# Side-chain preferences of a minibinder against a cytochrome b5 heme-binding domain protein

The binder covers a patch of aromatic and aliphatic side chains, bordered by polar and basic residues, on a cytochrome b5 heme-binding domain-containing protein from a yeast. All structures and outcomes here are computed, with binding judged from a modelled interface rather than measured.

Target sequence: MSESQEQQPAQEPELNEFQKYNASVDRTKLPLFTRAQLQQYNGVDKPELYVAIRGMIYDVTHNSKSYGPGKAYNRLVGRDASRQLGTNKLQLGPNEQLEDEPDNTWYTGDLTEKQNGVVDKWGEFFRKRYKIIGMVVDQERSRK

Starting 64-residue minibinder: MLTKFEKEKEKFRKEVKKDYEKLKDKDLDDIREEFLKMAKESGLKEMYNYLKKNPLAIPNFLDQ

Co-folded model of the target and the binder:
């Protein structure tokens, strides 16, 4: 790898293997999942554990201690959890879901800038630890 | 005027900064356990209870 010859300061930490992998991902070539397909990757219906954030699907299978059945973060699994993460709620109540989208764990268009910042921080956290393996395709909604 | 919780939160953020290099690459369950340990050992009772009840708060404290 050829590094810039005049690079002197060590201000940027070296990217880890996950960050390098995720930075190289060609989004146009990622497998596409419906929400119904994604839901199966919950460690029970299928052995893998997948979590999506802002439509990007991450493979969290190697961290079953956090995400496995019965574990603290299992309620994020099998779905795009962006809304749960932005609102700081593992389980959304009935009054917190969009009326015409009762399984909405993902829509963030009505969240504040601070809440969306939280979602983005989770995205950064995930990209350091888990590989992007797909995208969710059926989550479009215009908020009224 | 800061509440007791807000004072404890400031103290906790300082403790995390001291250990940031140790924590920054750990996985979620390990960071959560370390945060709970740090709050308990620092006598930050309200912060400990908050972290225990709010597992999704972890990345909010992992700045720098």
């Amino acid at each position: 790898m050829s590094e810039s010859q005049e690079q002197q300061p060590a201000q940027e930490p070296e990217l880890n293997e996950f960050q390098k992998y995720n930075a190289s991902v060609d989004r146009t070539k990622l497998p596409l999942f419906t929400r119904a397909q994604l839901q199966q990757y919950n460690g029970v219906d299928k052995p893998e554990l997948y979590v999506a954030i802002r439509g990007m699907i991450y493979d969290v299978t190697h961290n079953s201690k956090s995400y496995g059945p019965g574990k603290a973060y299992n309620r994020l699994v099998g779905r795009d959890a962006s809304r749960q993460l932005g609102t700081n709620k593992l389980q959304l109540g009935p009054n917190e879901q969009l009326e015409d989208e009762p399984d909405n764990t993902w829509y963030t268009g009505d969240l504040t800038e601070k809440q969306n910042g939280v979602v983005d921080k989770w995205g950064e956290f995930f990209r350091k630890r888990y590989k992007i393996i797909g995208m969710v395709v059926d989550q479009e909604r215009s908020r009224k | 005027m800061l509440t007791k919780f807000e004072k404890e939160k400031e103290k906790f953020r300082k403790e995390v900064k001291k250990d940031y290099e140790k924590l920054k690459d750990k996985d979620l369950d390990d960071i959560r356990e370390e945060f709970l340990k740090m709050a308990k050992e620092s006598g930050l009772k309200e912060m400990y209870n908050y972290l225990k009840k709010n597992p999704l708060a972890i990345p909010n404290f992992l700045d720098q």

Binder L28, in helix 2, lies against target Y67, Y73, W122 and F125. From helix 4, binder L56 and P59 cover adjoining, largely hydrophobic surface. Around the edge, the binder's segment from K24 to D29 hydrogen-bonds to target N63, S66, R129 and Y130, while binder D63 pairs with target K121. Each trial makes one mutation in the best design so far and is compared with that design.

## 1. N to S at position 54

Binder N54, a loop residue, only grazes target N88. With serine, predicted binding is about the same, and the mutation is not kept. S54 is equally marginal to N88, so little seems to rest on this contact.

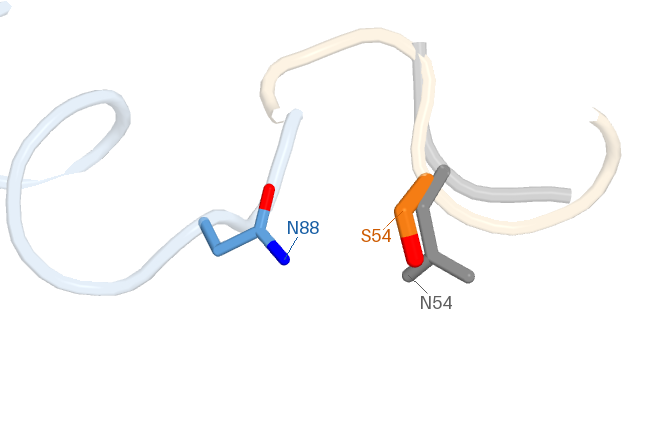
N to S at binder position 54 beside target N88, with the old side chain gray, the new one orange and target residues blue. The close-ups each come from a single predicted structure, whose polar contacts are dashed; the text counts only contacts that most of the models share.

## 2. L to E at position 56

In helix 4, binder L56 nestles among target Y73, L85, N88, K89, L90 and W122. Glutamate comes out far behind in the prediction. The binder can no longer be placed reliably, probably because burying a carboxylate among mostly nonpolar groups is costly.

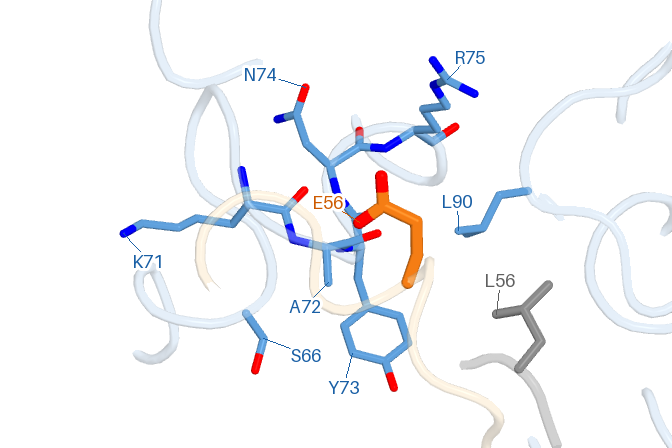
L to E at position 56, overlaid on the earlier pose, with target residues including A72, Y73 and L90.

## 3. L to F at position 28

Binder L28 sits against the rings of target Y67, Y73, W122 and F125. Predicted binding is far weaker with phenylalanine. No dependable arrangement of the complex emerges. Both residues are hydrophobic, which points to shape as the problem: a broad, rigid ring may not fit where leucine does.

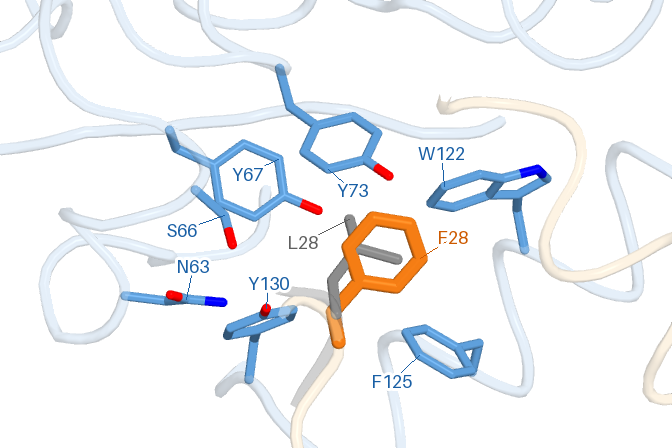
L to F at position 28, with target residues including Y67, Y73, W122 and F125.

## 4. L to F at position 23

Binder L23, in helix 1, makes only glancing contact with target R129. Phenylalanine comes out about level in the prediction, and leucine stays. The ring also merely brushes R129, suggesting that this position is too peripheral for extra bulk to matter.

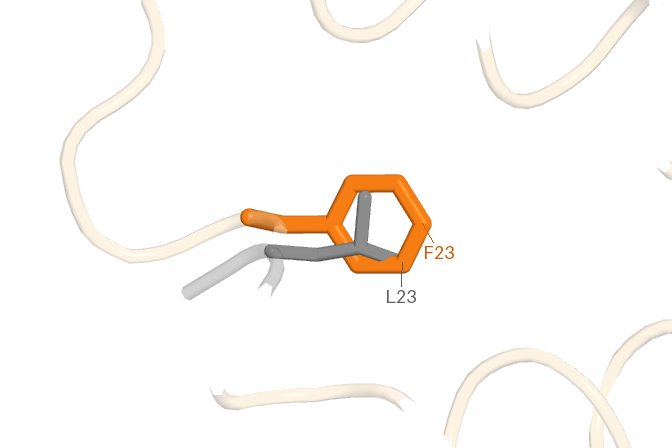
L to F at position 23, with no target residue near enough to be drawn.

## 5. L to Y at position 56

Binder L56 occupies the hollow lined by target Y73, L85, L90 and W122. Tyrosine makes predicted binding much weaker. The variant has no trustworthy placement. Taken with the glutamate result, this suggests that the hollow suits a compact nonpolar side chain and accommodates bulk or polarity poorly.

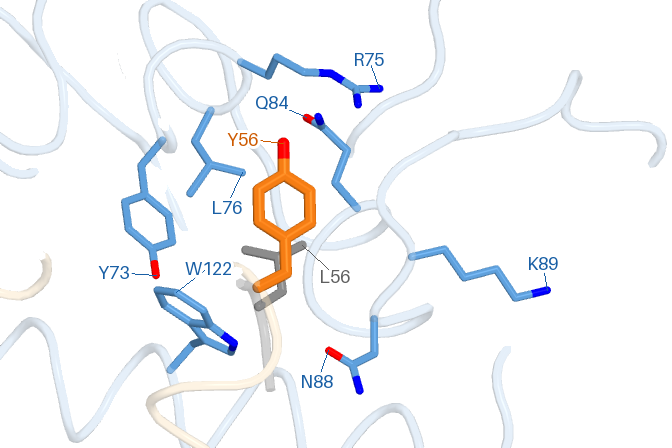
L to Y at position 56, with target residues including Y73, L76, N88 and W122.

## 6. D to W at position 27

Binder D27, in the loop before helix 2, rests against target N63 and Y130 and hydrogen-bonds to both. The tryptophan variant falls far behind in the prediction. Its position on the target is uncertain. An indole cannot accept hydrogen bonds as a carboxylate does, and it may also crowd the site.

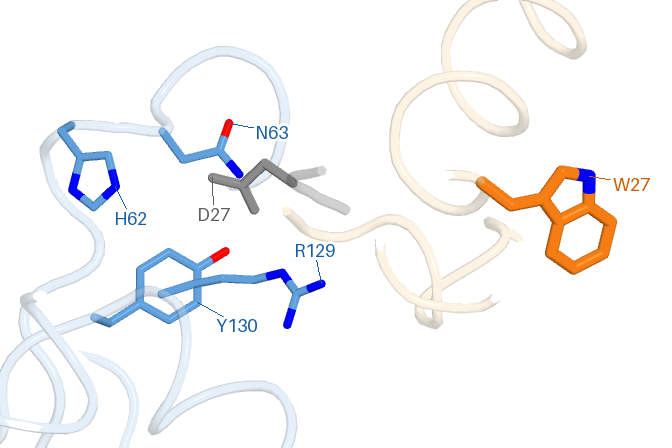
D to W at position 27, overlaid on the earlier pose, with target H62, N63, R129 and Y130.

## 7. D to A at position 27

Alanine removes the carboxylate of binder D27, the partner of target N63 and Y130. Predicted binding is far weaker. Again no reliable complex results. Since alanine is too small to crowd anything, the missing hydrogen bonds are the likelier common cause.

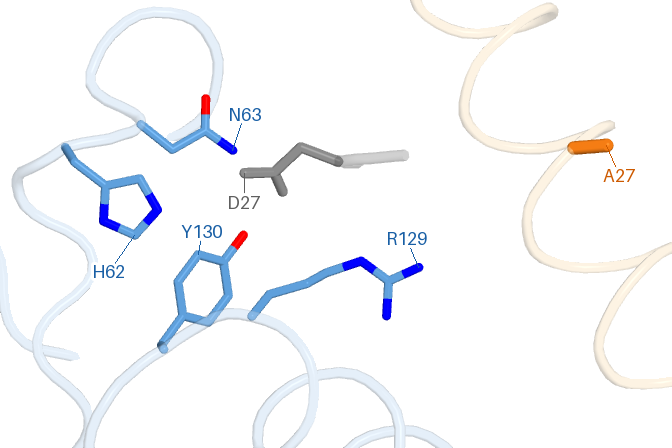
D to A at position 27, overlaid on the earlier pose, with target H62, N63, R129 and Y130.

## 8. D to E at position 63

Near the binder's C terminus, D63 forms a salt bridge with target K121. Glutamate comes out ahead in the prediction, giving a new best design so far. E63 bridges to target K128 instead and holds K121 through a backbone hydrogen bond. The extra methylene plausibly lets it engage both lysines.

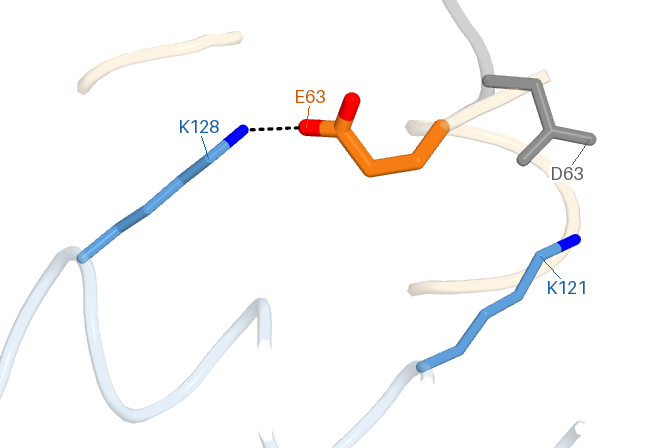
D to E at position 63, with target K121 and K128.

## 9. D to S at position 29

Binder D29, early in helix 2, touches target S66 and shares a backbone hydrogen bond with it. Serine weakens predicted binding and is set aside. S29 adds a hydrogen bond to S66, but binder D27 loses its bonds to target N63 and Y130. In this design, the loss next door appears to outweigh the local gain.

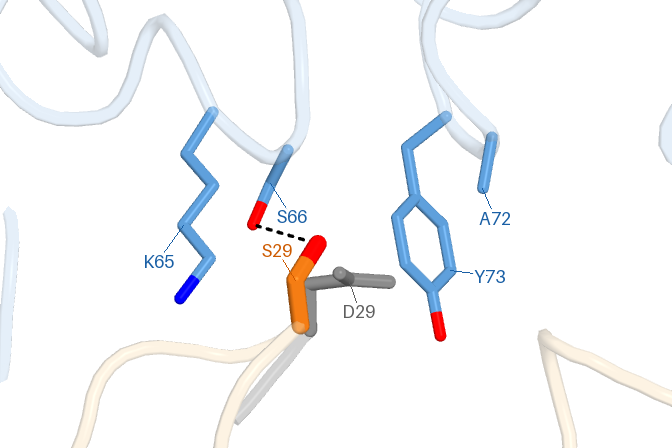
D to S at position 29, with target K65, S66, A72 and Y73.

## 10. L to P at position 28

At the start of helix 2, binder L28 reaches target Y67, Y73, W122 and F125. With proline, the design comes out far behind in the prediction. P28 retains only Y73 and F125, and binder D27 and R32 lose their packing against target Y130 and Y73, respectively. Proline is probably too short to fill the aromatic pocket.

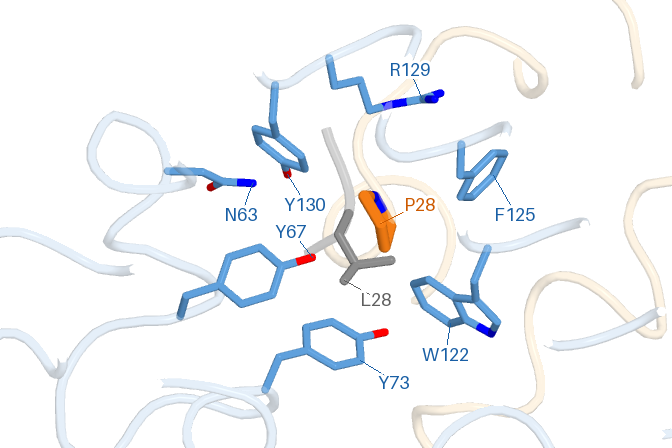
L to P at position 28, with target residues including Y67, Y73, W122 and F125.

## 11. D to E at position 27

Glutamate lengthens binder D27, which hydrogen-bonds to target N63 and Y130, while preserving its charge. Predicted binding is much weaker. The binder finds no well-defined position, so charge alone appears insufficient: the carboxylate probably has to sit at aspartate's distance from the backbone.

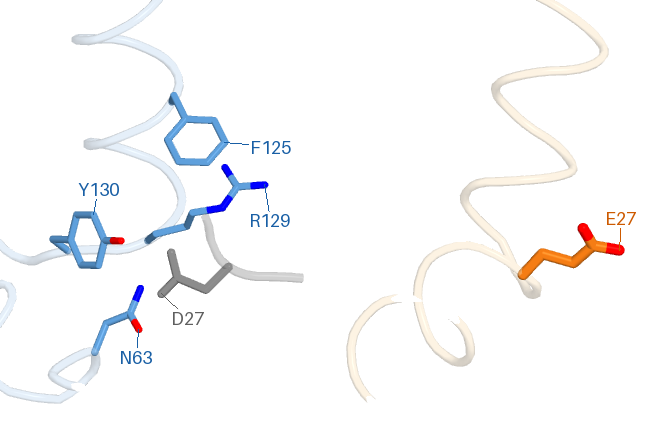
D to E at position 27, overlaid on the earlier pose, with target N63, F125, R129 and Y130.

## 12. P to M at position 59

Binder P59, in helix 4, lies against target W122 and F125. Methionine makes predicted binding far stronger and joins E63 in the best design so far. M59 keeps both aromatic contacts and extends to target K121. Binder A57 gains a backbone hydrogen bond to target N88, while binder N54, L56 and E63 lose hydrogen bonds to the target. A long, flexible nonpolar chain likely covers this surface better, and removing proline may also relax the helix.

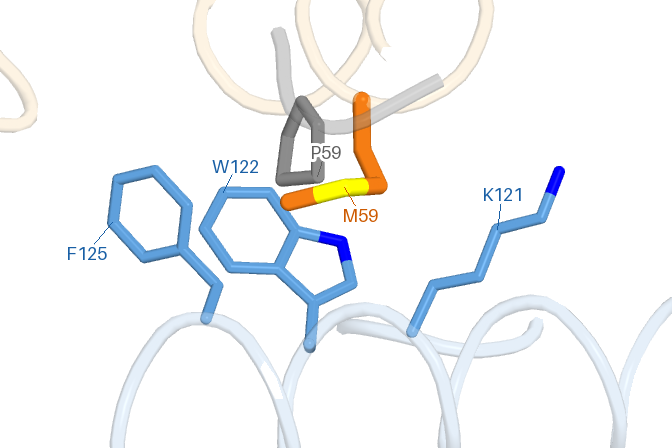
P to M at position 59, with target K121, W122 and F125.

## 13. D to S at position 29

With M59 present, binder D29 touches target K65 and S66 and keeps its backbone hydrogen bond to S66. Serine leaves predicted binding essentially unchanged and is not adopted. S29 preserves these contacts and adds a hydrogen bond to S66. Unlike in trial 9, nothing is lost at binder D27, which may explain why the same mutation is now tolerated.

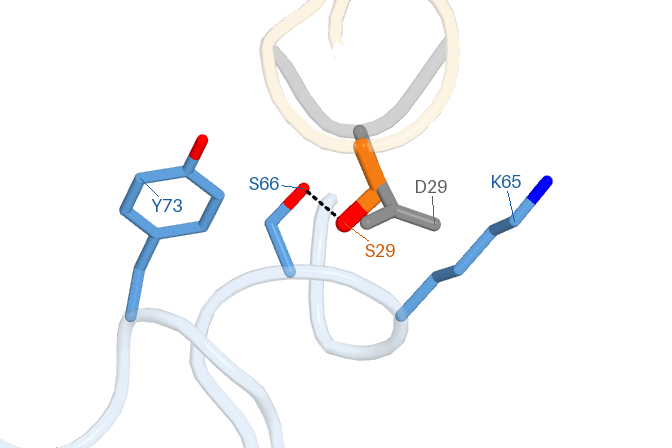
D to S at position 29, with target K65, S66 and Y73.

## 14. D to W at position 30

Binder D30, in helix 2, forms a salt bridge with target K65. The tryptophan variant comes out ahead in the prediction and is carried forward. W30 has no persistent target contact, so its own interactions do not explain the result. The benefit may be indirect: binder D29 trades packing against target S66 for hydrogen bonds to target N63 and S66, and binder R32 now reaches target A72.

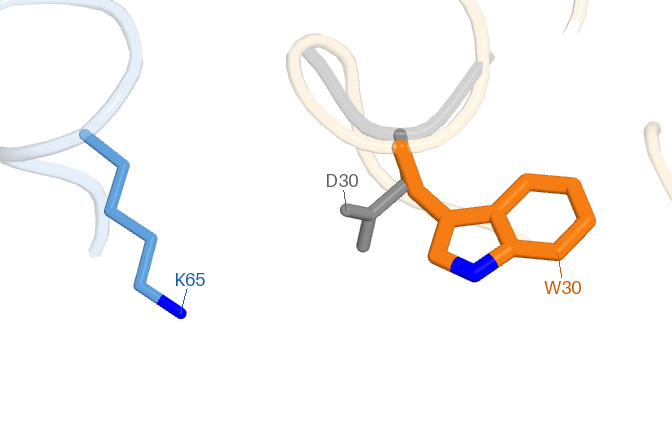
D to W at position 30, with target K65.

## 15. N to Y at position 60

From helix 4, binder N60 skims target N88 and V118. The prediction hardly distinguishes tyrosine from asparagine, which is retained. Y60 does settle against both target residues, but added contact at this spot apparently contributes little.

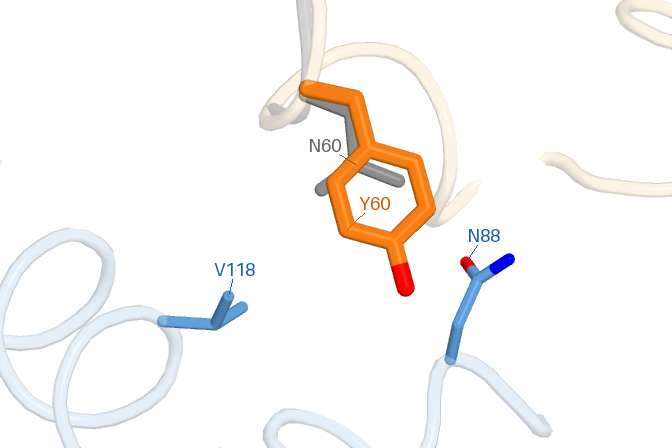
N to Y at position 60, with target N88 and V118.

## 16. L to F at position 28

In the binder now carrying W30, M59 and E63, L28 still contacts target Y67, Y73, W122 and F125. Phenylalanine comes out far behind in the prediction. F28 gains target F126 but loses Y67, and binder L56 parts from target L76. The ring seems to sit differently in the pocket, consistent with the misfit inferred in trial 3.

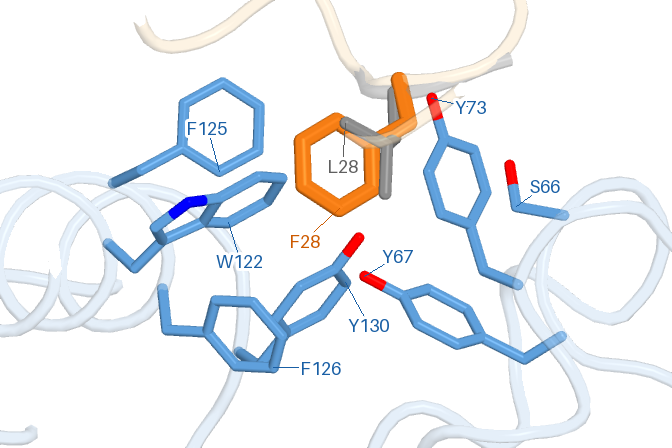
L to F at position 28, with target residues including Y67, Y73, W122, F125 and F126.

## 17. L to Y at position 28

Tyrosine brings a ring and a hydroxyl to the place where binder L28 meets the target's aromatic cluster. Predicted binding is far weaker. Y28 hydrogen-bonds to target Y73 but loses Y67. Binder D27 and D29 also shed contacts, although binder D25 gains a salt bridge to target K128. The new polar interactions probably cannot compensate for an ill-fitting ring.

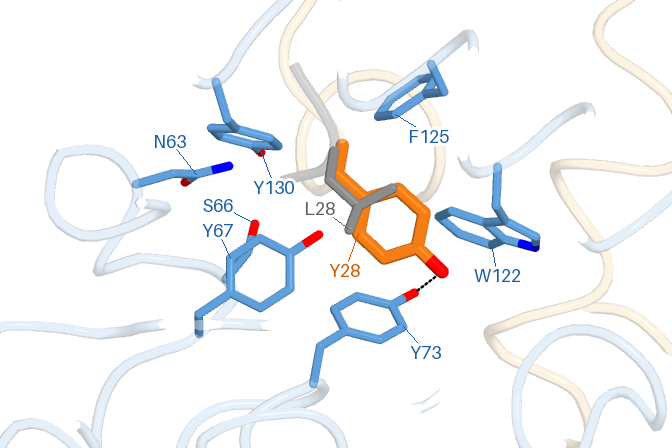
L to Y at position 28, with target residues including Y67, Y73, W122 and F125.

## 18. L to Q at position 28

Glutamine is polar but similar in size to binder L28, the neighbour of target Y67, Y73, W122 and F125. It comes out behind in the prediction, and leucine remains. Q28 keeps these contacts and hydrogen-bonds to target Y67 and Y130, while binder D27 loses its bonds to target N63 and Y130. A closer fit may explain why the penalty is milder than with proline or aromatic rings, with the remaining cost perhaps due to burying an amide and disturbing D27.

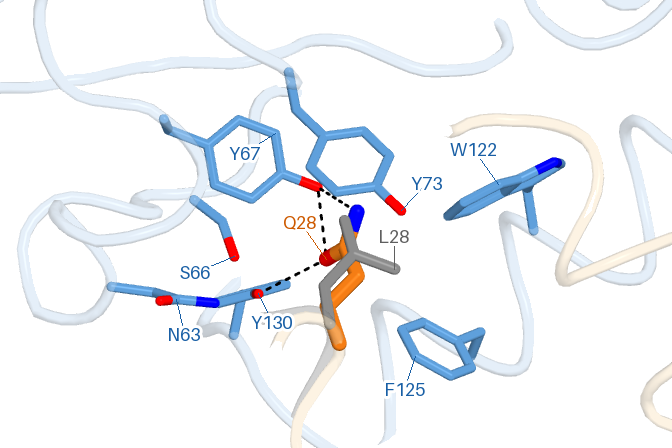
L to Q at position 28, with target residues including N63, Y67, Y73 and Y130.

## The final design and what the target favors

The best design overall comes from trial 14. It combines D to W at position 30, P to M at position 59 and D to E at position 63, and its predicted binding is far stronger than that of the starting design.

Final sequence: MLTKFEKEKEKFRKEVKKDYEKLKDKDLDWIREEFLKMAKESGLKEMYNYLKKNPLAIMNFLEQ

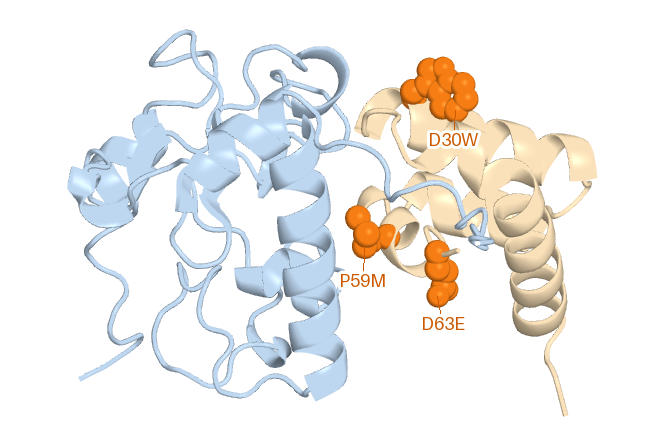
The final complex, with the target pale blue, the binder pale orange and the side chains that differ from the start as orange spheres.

The predictions favor a core of nonpolar, nonaromatic side chains against the target's aromatic surface. Leucine is preferred at binder position 28, between target Y67, Y73, W122 and F125, and at position 56, beside target L85, L90 and W122. Methionine at position 59, spanning target K121, W122 and F125, gives the largest predicted gain.

At the edge, they favor aspartate at binder position 27, hydrogen-bonded to target N63 and Y130. Tryptophan at position 30 and glutamate at position 63 also help, although neither holds a steady target contact in the final model. The mutations tried at binder positions 23, 54 and 60 make little difference, and serine at 29 is neutral at best.

The choices to avoid, on these predictions, are aromatic rings, proline or glutamine at binder position 28, a negative charge or a bulky polar ring at 56, and replacement of D27, even by glutamate. A new hydrogen bond nearby also appears to be a poor trade when it costs D27 its own.